Target, the protein-export protein SecB: MADDNTNTDTTAPGPEGTAPAFGIVGQYVRDLSFENPNAPASLVPGQVNPGSNVNINVQVKKQGDDVYAVEIGLNVKTERESTVLYAVELVYGGLFRTRNIPENQLGALLMVEAPRLIFPFARQVLASTIQAGGFPPLLLEPVDFLALYRRNLAAAAEKNKTEGTADATEVKPTVN

Starting design, a 71-residue minibinder: QSYRDRVRERELKEQAAVYRQARDEYERHIRRLRENPDPLNRGLLPFAEAFYQQAAREYRALVAQIEAVRQ

A model of the two together, with the target as the first chain:
Amino acid sequence: MADDNTNTDTTAPGPEGTAPAFGIVGQYVRDLSFENPNAPASLVPGQVNPGSNVNINVQVKKQGDDVYAVEIGLNVKTERESTVLYAVELVYGGLFRTRNIPENQLGALLMVEAPRLIFPFARQVLASTIQAGGFPPLLLEPVDFLALYRRNLAAAAEKNKTEGTADATEVKPTVN
Amino acid sequence: QSYRDRVRERELKEQAAVYRQARDEYERHIRRLRENPDPLNRGLLPFAEAFYQQAAREYRALVAQIEAVRQ
Repeated sequence: MADDNTNTDTTAPGPEGTAPAFGIVGQYVRDLSFENPNAPASLVPGQVNPGSNVNINVQVKKQGDDVYAVEIGLNVKTERESTVLYAVELVYGGLFRTRNIPENQLGALLMVEAPRLIFPFARQVLASTIQAGGFPPLLLEPVDFLALYRRNLAAAAEKNKTEGTADATEVKPTVN
Repeated sequence: QSYRDRVRERELKEQAAVYRQARDEYERHIRRLRENPDPLNRGLLPFAEAFYQQAAREYRALVAQIEAVRQ
């Protein structure tokens, strides 16, 4: 049976449909919310600089054969002296297609390279939203998704002794 | 320059900044992968290099569009 011809120039040496490939098909916002519950007073400068708490997670969902949705969740809460200035929730996704990816590499590609590729775009949406809300844009530091993946692997190995479920990871924001 | 050209230029500059950041972040990621060449890192390296090149190409294309709008 003949399949679709997908002779592509990838990094692999074999040209005839055995070459591994991993590419993005599209990007999207699944969910975006911004709250400024103490507006307009929240815009008045205070004596104490505000602090931000940022949580990040990565979720992967198989959409079909060789097609995956990879979504970054960003949750930001910025406060001055325990008073909320703003809170943002963003779920930013990318749709990815794979070809001939060994099963032992697929998890890392989806949990490390896919989110790394789309994170700058998610970061820009977040910064633009905060700026539109009347606050200085918050620019997140680059996330070390490989380190997060390795920690998740270690946590999973520990839980295989007792139980298991994935979790979210917190990321500290950059000021400046 | 017209108002439309200034708006277009600003939009292109914002897009270019995202791709520049992606390129620079991939450059650092690739360096770390090469410095720590365990089997996982070796497996990721070709894909990281491909995405670096993609971000670099997109950035160059946007720079060219910015130059065209300025003329």

The site on SecB is largely helical, with strand residues such as F22 alongside. It offers nonpolar surface at F22, A108, L109, V112, L117, P120, F121, L146 and Y149, interspersed with the acidic E113 and the basic R116, R123 and R150.

The binder meets this site with two helices and a loop. On helix 1, its V18, Y19 and A22 lie against the target's P120 and F121 patch, while its E25, Y26 and H29 reach charged side chains. Binder D38 sits in the loop, and helix 2 contributes L40, N41, L44, F47 and F51.

All structures and effects described here come from computational prediction, and none has been measured. Each design makes one substitution in the baseline, meaning the best binder so far, and is compared with it.

Is the D38S variant expected to be a stronger binder?

Prediction: No, it is a weaker binder. In the binder's loop, D38 forms a salt bridge with target R150. Serine is shorter and uncharged, and it finds no lasting contact, so the missing charge pair probably accounts for the loss. The starting design remains the baseline.

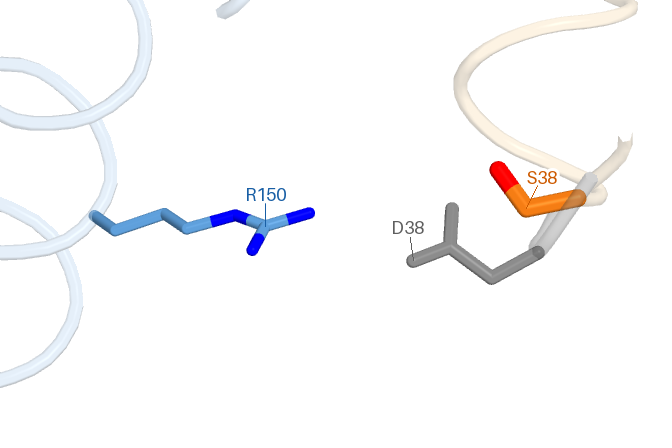
Binder substitution D38S, with the old side chain in gray, the new one in orange and target R150 in blue. Here and below, any dashes link polar atoms that lie close in one sampled model; the discussion ignores those that don't recur across predictions.

Is the A55F variant predicted to strengthen or weaken binding to the target?

Prediction: It strengthens binding. Alanine at this helix 2 position has no steady partner, whereas phenylalanine reaches target L117 and F121. Covering these nonpolar side chains with a ring is the likely benefit. Elsewhere, binder L44 gains packing against target V112, while binder Q21 and H29 lose hydrogen bonds to target R123 and R116, respectively, and binder Y26 comes off target L117. A55F is carried forward into the baseline.

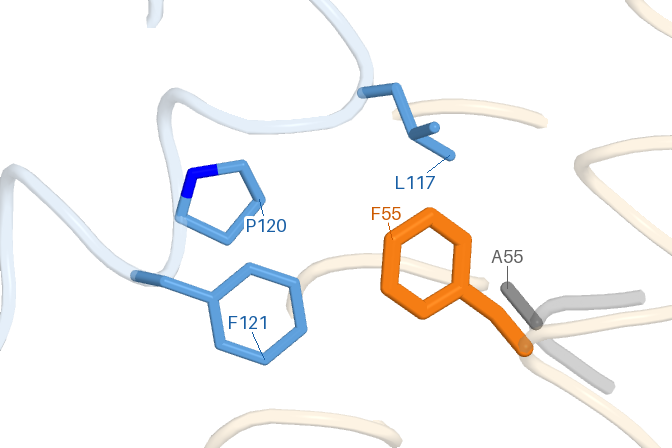
A55F beside target L117, P120 and F121.

What's the verdict on Y26E?

Prediction: Neutral, with binding about the same. On helix 1, Y26 hydrogen-bonds to the side chain and backbone of target E113 and rests against target R116. Glutamate gives up those interactions and brings a like charge near E113, but it forms a salt bridge with R116. Binder E25 also gains a backbone hydrogen bond to that arginine. The gains and losses plausibly cancel, and the baseline keeps tyrosine.

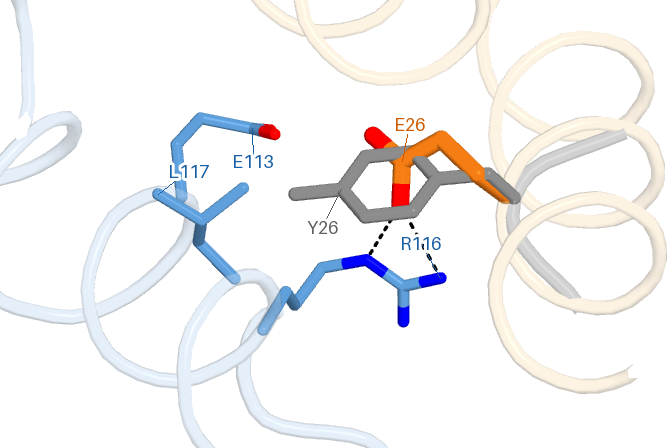
Y26E with target E113, R116 and L117.

Is Q54T favourable or unfavourable for predicted binding?

Prediction: Neither; it looks neutral. Q54 on helix 2 only grazes target I24, and threonine only grazes target T6. Neither side chain appears to contribute much to the interface, and the substitution is not kept.

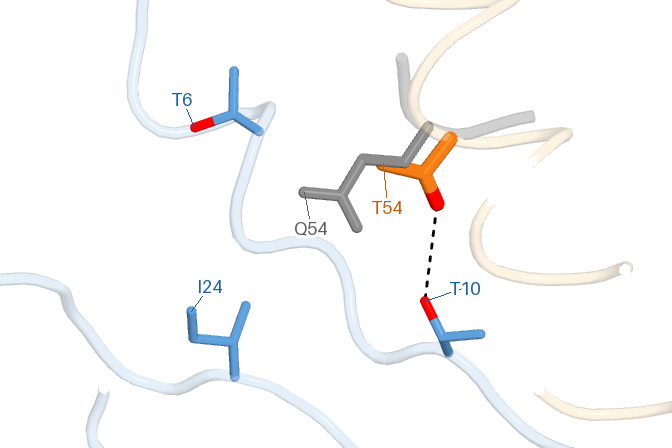
Q54T shown with target T6, T10 and I24.

Statement: L40S would impair recognition of the target. True?

Prediction: True, recognition would be greatly impaired. L40, early in helix 2, lies against target Y149 and R150, while serine holds on to neither. Binder N41 also loses its hydrogen bond to R150, and binder L44 its contact with target V112. This suggests that leucine both supplies nonpolar packing and steadies its neighbours. Leucine stays.

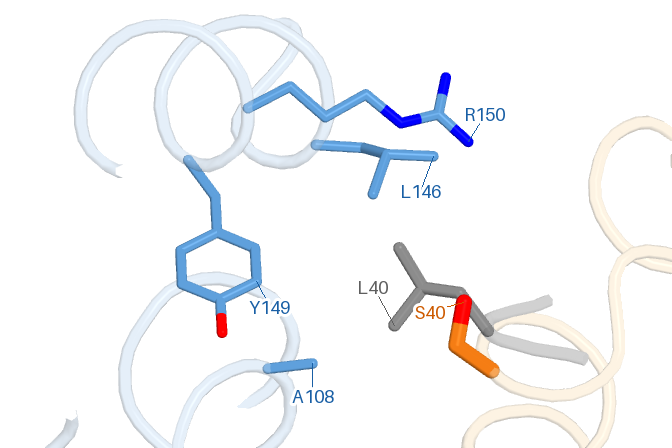
L40S among target A108, L146, Y149 and R150.

How would R57A change the binder's engagement with the target?

Prediction: It leaves engagement essentially unchanged. R57 on helix 2 merely brushes target D4, and alanine has no regular contact, so there seems to be little to lose. Binder H29 regains its hydrogen bond to target R116 without evident benefit. The baseline is unchanged.

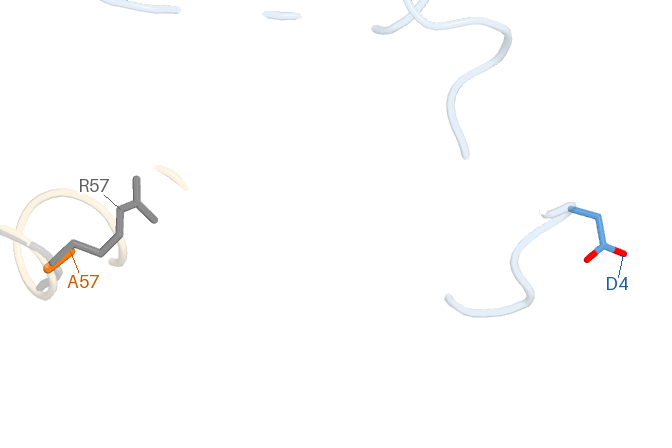
R57A shown with target D4.

Is the N41D variant modelled as a stronger binder?

Prediction: No, it binds about as well. The hydrogen bond from N41 on helix 2 to target R150 becomes a salt bridge, but binder D38 loses its own salt bridge to the same arginine. The design seems to move a charge pair from one position to another with no net gain. Asparagine is retained.

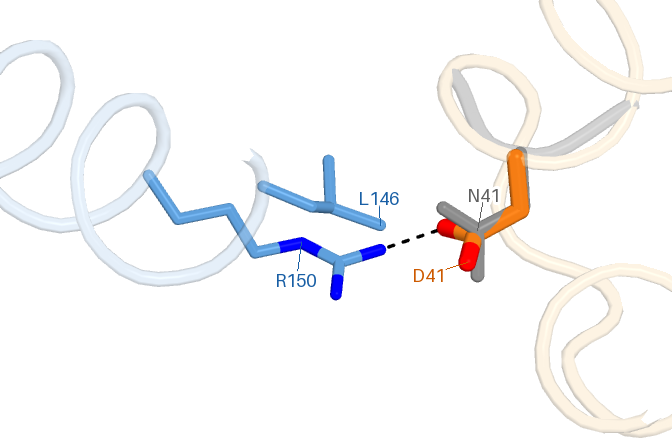
N41D alongside target L146 and R150.

Is the A50H variant predicted to strengthen or weaken binding?

Prediction: Neither; binding stays about the same. A50 on helix 2 has only a glancing contact with target D9, and histidine settles against nothing on SecB. A larger side chain presumably needs a partner within reach to be useful. The baseline keeps alanine.

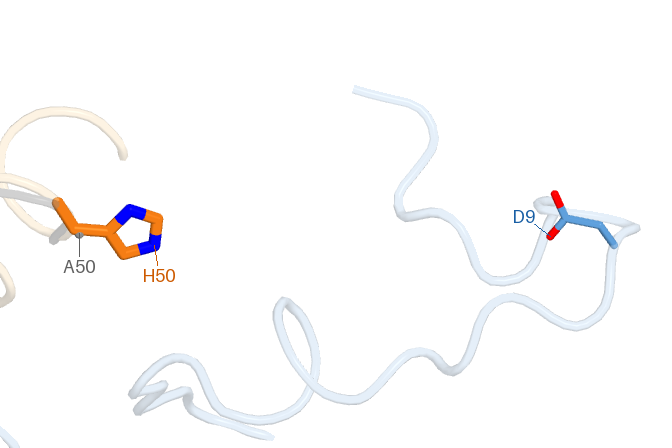
A50H shown with target D9.

What's the verdict on L40W?

Prediction: Unfavourable, with much weaker binding. Leucine contacts target Y149 and R150, whereas tryptophan lies against target A108, L146 and Y149. Binder D38 and N41 lose their polar links to R150, and binder L44 loses contact with A108. The bulky ring finds nonpolar surface, but apparently at the expense of the interactions around it. The substitution is dropped.

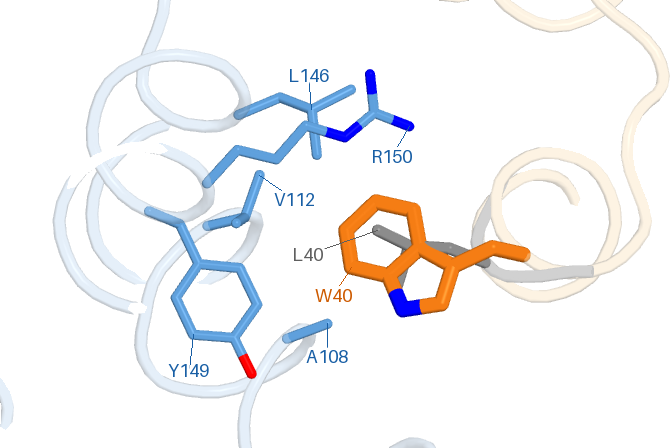
L40W among target A108, V112, L146, Y149 and R150.

Is A22Q expected to be favourable or unfavourable for binding?

Prediction: Strongly unfavourable. A22 on helix 1 sets its methyl group against target P120. Glutamine keeps that contact and adds hydrogen bonds to the backbone of target R116 and L117, while binder R32 comes close to the similarly charged R116. The contacts alone do not explain so large a loss, although a longer side chain may be hard to fit here. Alanine stays.

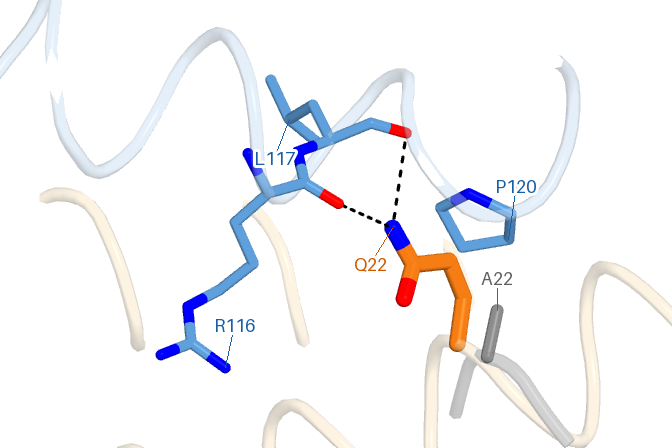
A22Q beside target R116, L117 and P120.

Statement: L40E would impair recognition of the target. True?

Prediction: True, and by a wide margin. Glutamate trades leucine's packing against target Y149 and R150 for a salt bridge to R150. As with serine, binder N41 loses its bond to R150 and binder L44 leaves target V112. Near target R116, binder H29 gains a hydrogen bond and binder R32 brings a like charge. A charge pair seems a poor replacement for leucine's nonpolar fit, and it is not kept.

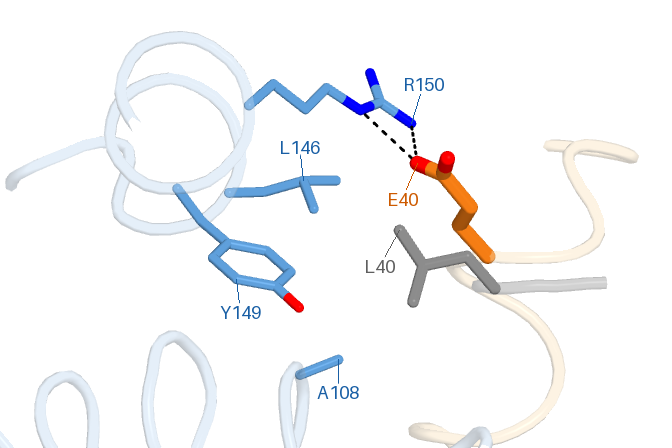
L40E with target A108, L146, Y149 and R150.

How would R57F change the binder's engagement with the target?

Prediction: Engagement stays much as it is. Arginine's faint contact with target D4 disappears, and the ring finds no stable resting place on SecB. Together with R57A, this suggests that position 57 lies outside the working interface. The baseline retains arginine.

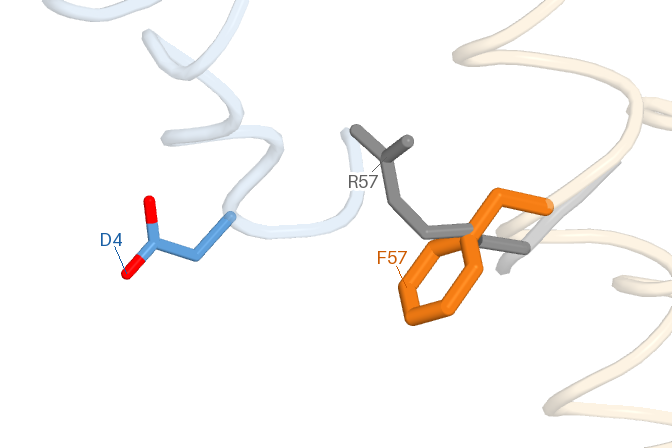
R57F shown with target D4.

Is the F47I variant predicted to be a stronger binder?

Prediction: No, it binds about equally well. F47 on helix 2 nestles against target F22, I101 and L109. Isoleucine keeps F22 and L109 and exchanges I101 for target E113. An aromatic ring therefore appears dispensable here, but with no clear gain the baseline stays as it is.

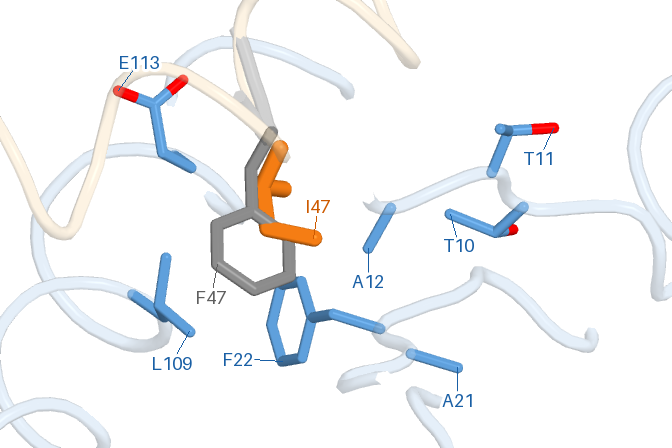
F47I with target residues including F22, L109 and E113.

Is the Y26R variant predicted to strengthen or weaken binding to the target?

Prediction: It weakens binding sharply. Arginine replaces tyrosine's hydrogen bonds to target E113 with a salt bridge and lies against target R116 and L117, putting its positive charge beside that of R116. Binder A22, H29 and F51 gain contacts, but binder E25, L40 and N41 lose theirs with target P142, Y149 and R150, respectively. Since glutamate is tolerated at this position, repulsion from R116 and the wider rearrangement are plausible causes. Tyrosine stays.

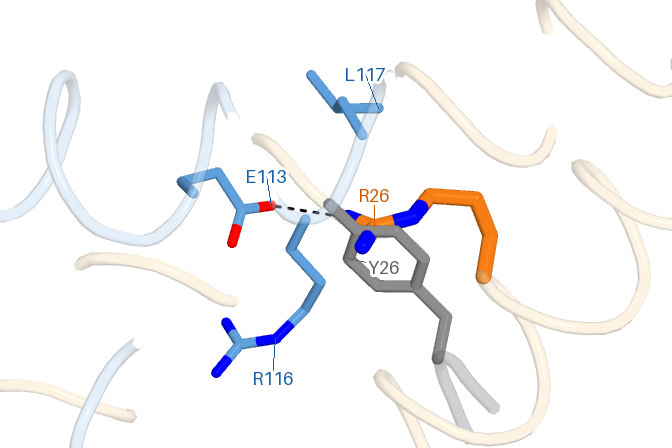
Y26R beside target E113, R116 and L117.

What's the verdict on A22W?

Prediction: Unfavourable, with far weaker binding. Tryptophan touches target P120 as alanine does, but the binder shifts on the target. Binder V18 and Y19 lose packing against target Q124 and F121, respectively, and binder E25 loses its salt bridge to target R123, although binder F47 picks up target P20. Read alongside A22Q, this points to a space that suits only a small side chain. The design is set aside.

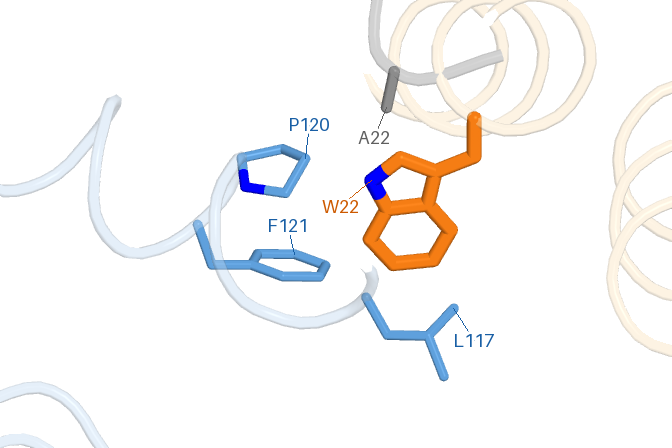
A22W with target L117, P120 and F121.

Is H29Q favourable or unfavourable for modelled binding?

Prediction: Unfavourable. H29 on helix 1 hydrogen-bonds to target E113 and leans on target R116. Glutamine still leans on R116 but redirects its hydrogen bonding from E113 to that arginine. Binder Y26 gains a bond to the backbone of target L117, binder R32 approaches the positive R116, and binder L44 loses target V112. Histidine may suit this pair of opposite target charges better, and it remains in the baseline.

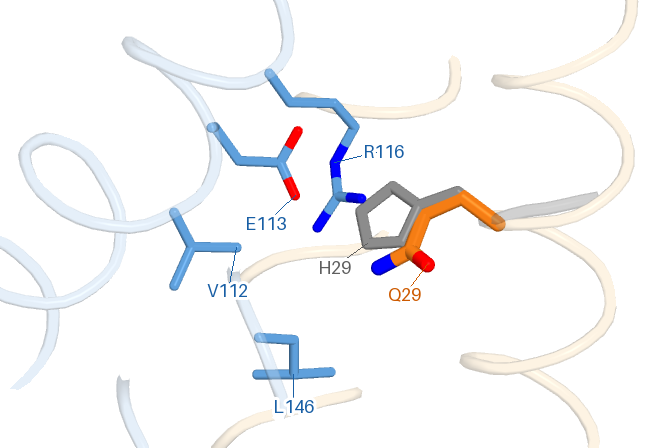
H29Q among target V112, E113, R116 and L146.

Statement: L40R would impair recognition of the target. True?

Prediction: True, recognition would suffer badly. Arginine loses leucine's packing against target Y149 and R150 and places a like charge next to R150, which no longer bonds to binder N41. Repulsion may contribute, but serine, tryptophan and glutamate also lose that bond and fare poorly. The shared cause is more likely the loss of leucine's particular size and nonpolar shape. The baseline keeps L40.

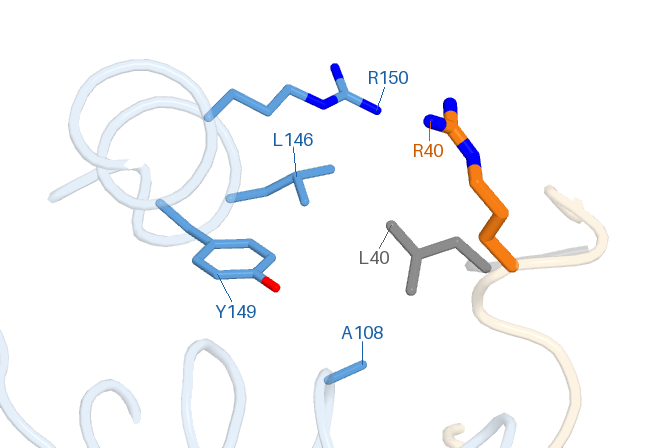
L40R alongside target A108, L146, Y149 and R150.

How would F47V change the binder's engagement with the target?

Prediction: It strengthens engagement. Valine keeps phenylalanine's contacts with target F22 and L109, gives up target I101 and adds target E113. Isoleucine has the same partners with a neutral result, so the contacts do not explain the gain. The smaller side chain may simply let helix 2 sit more comfortably. F47V is carried forward.

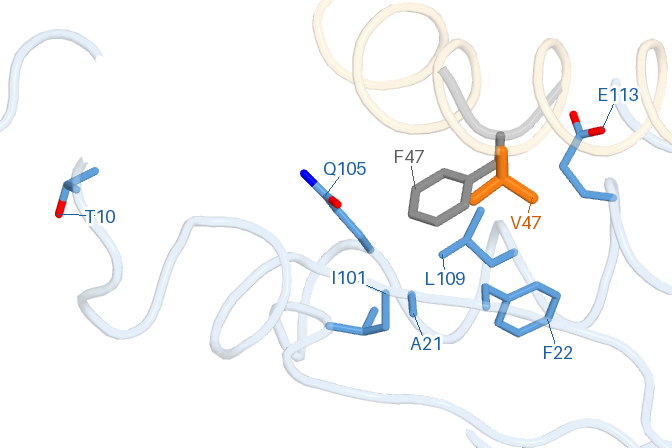
F47V with target residues including F22, I101, L109 and E113.

The best design overall combines A55F and F47V. It is predicted to bind far better than the starting design, and its interface is modelled with confidence.

Final sequence: QSYRDRVRERELKEQAAVYRQARDEYERHIRRLRENPDPLNRGLLPVAEAFYQQFAREYRALVAQIEAVRQ

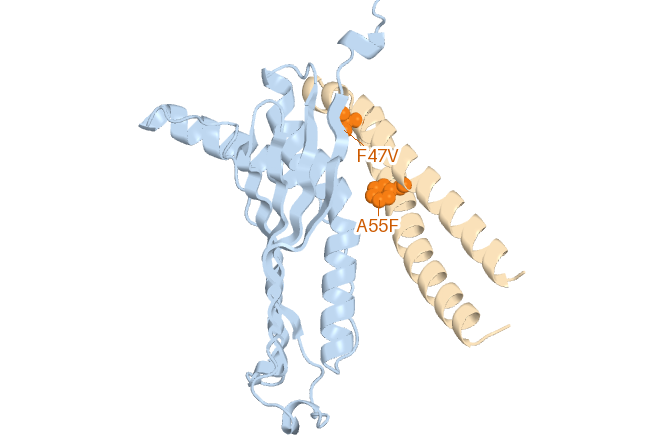
The whole final complex, with SecB in pale blue, the binder in pale orange and the substituted side chains V47 and F55 as orange spheres.

Against SecB, the predictions favour nonpolar side chains of well-matched size along helix 2. Binder position 55 benefits from phenylalanine over target L117 and F121, while position 47 does best with a compact valine against target F22 and L109. Position 40 strongly prefers leucine against target L146, Y149 and R150. Binder L44 and F51 complete this face, although neither is tested by substitution.

On helix 1, the predictions favour a small alanine at binder position 22 against target P120, histidine at 29 beside target E113 and R116, and tyrosine or glutamate at 26. In the loop, they favour aspartate at 38 for target R150, with asparagine or aspartate nearby at binder position 41. The packing of binder V18 and Y19 and the salt bridge from binder E25 to target R123 also persist in the final model, untested. The substitutions tried at binder positions 50, 54 and 57 make little difference.

The changes to avoid in the binder are added bulk at 22, arginine at 26, glutamine at 29, serine at 38, and small polar, charged or oversized residues at 40. At these positions, a new hydrogen bond or salt bridge does not appear to make up for a disturbed fit.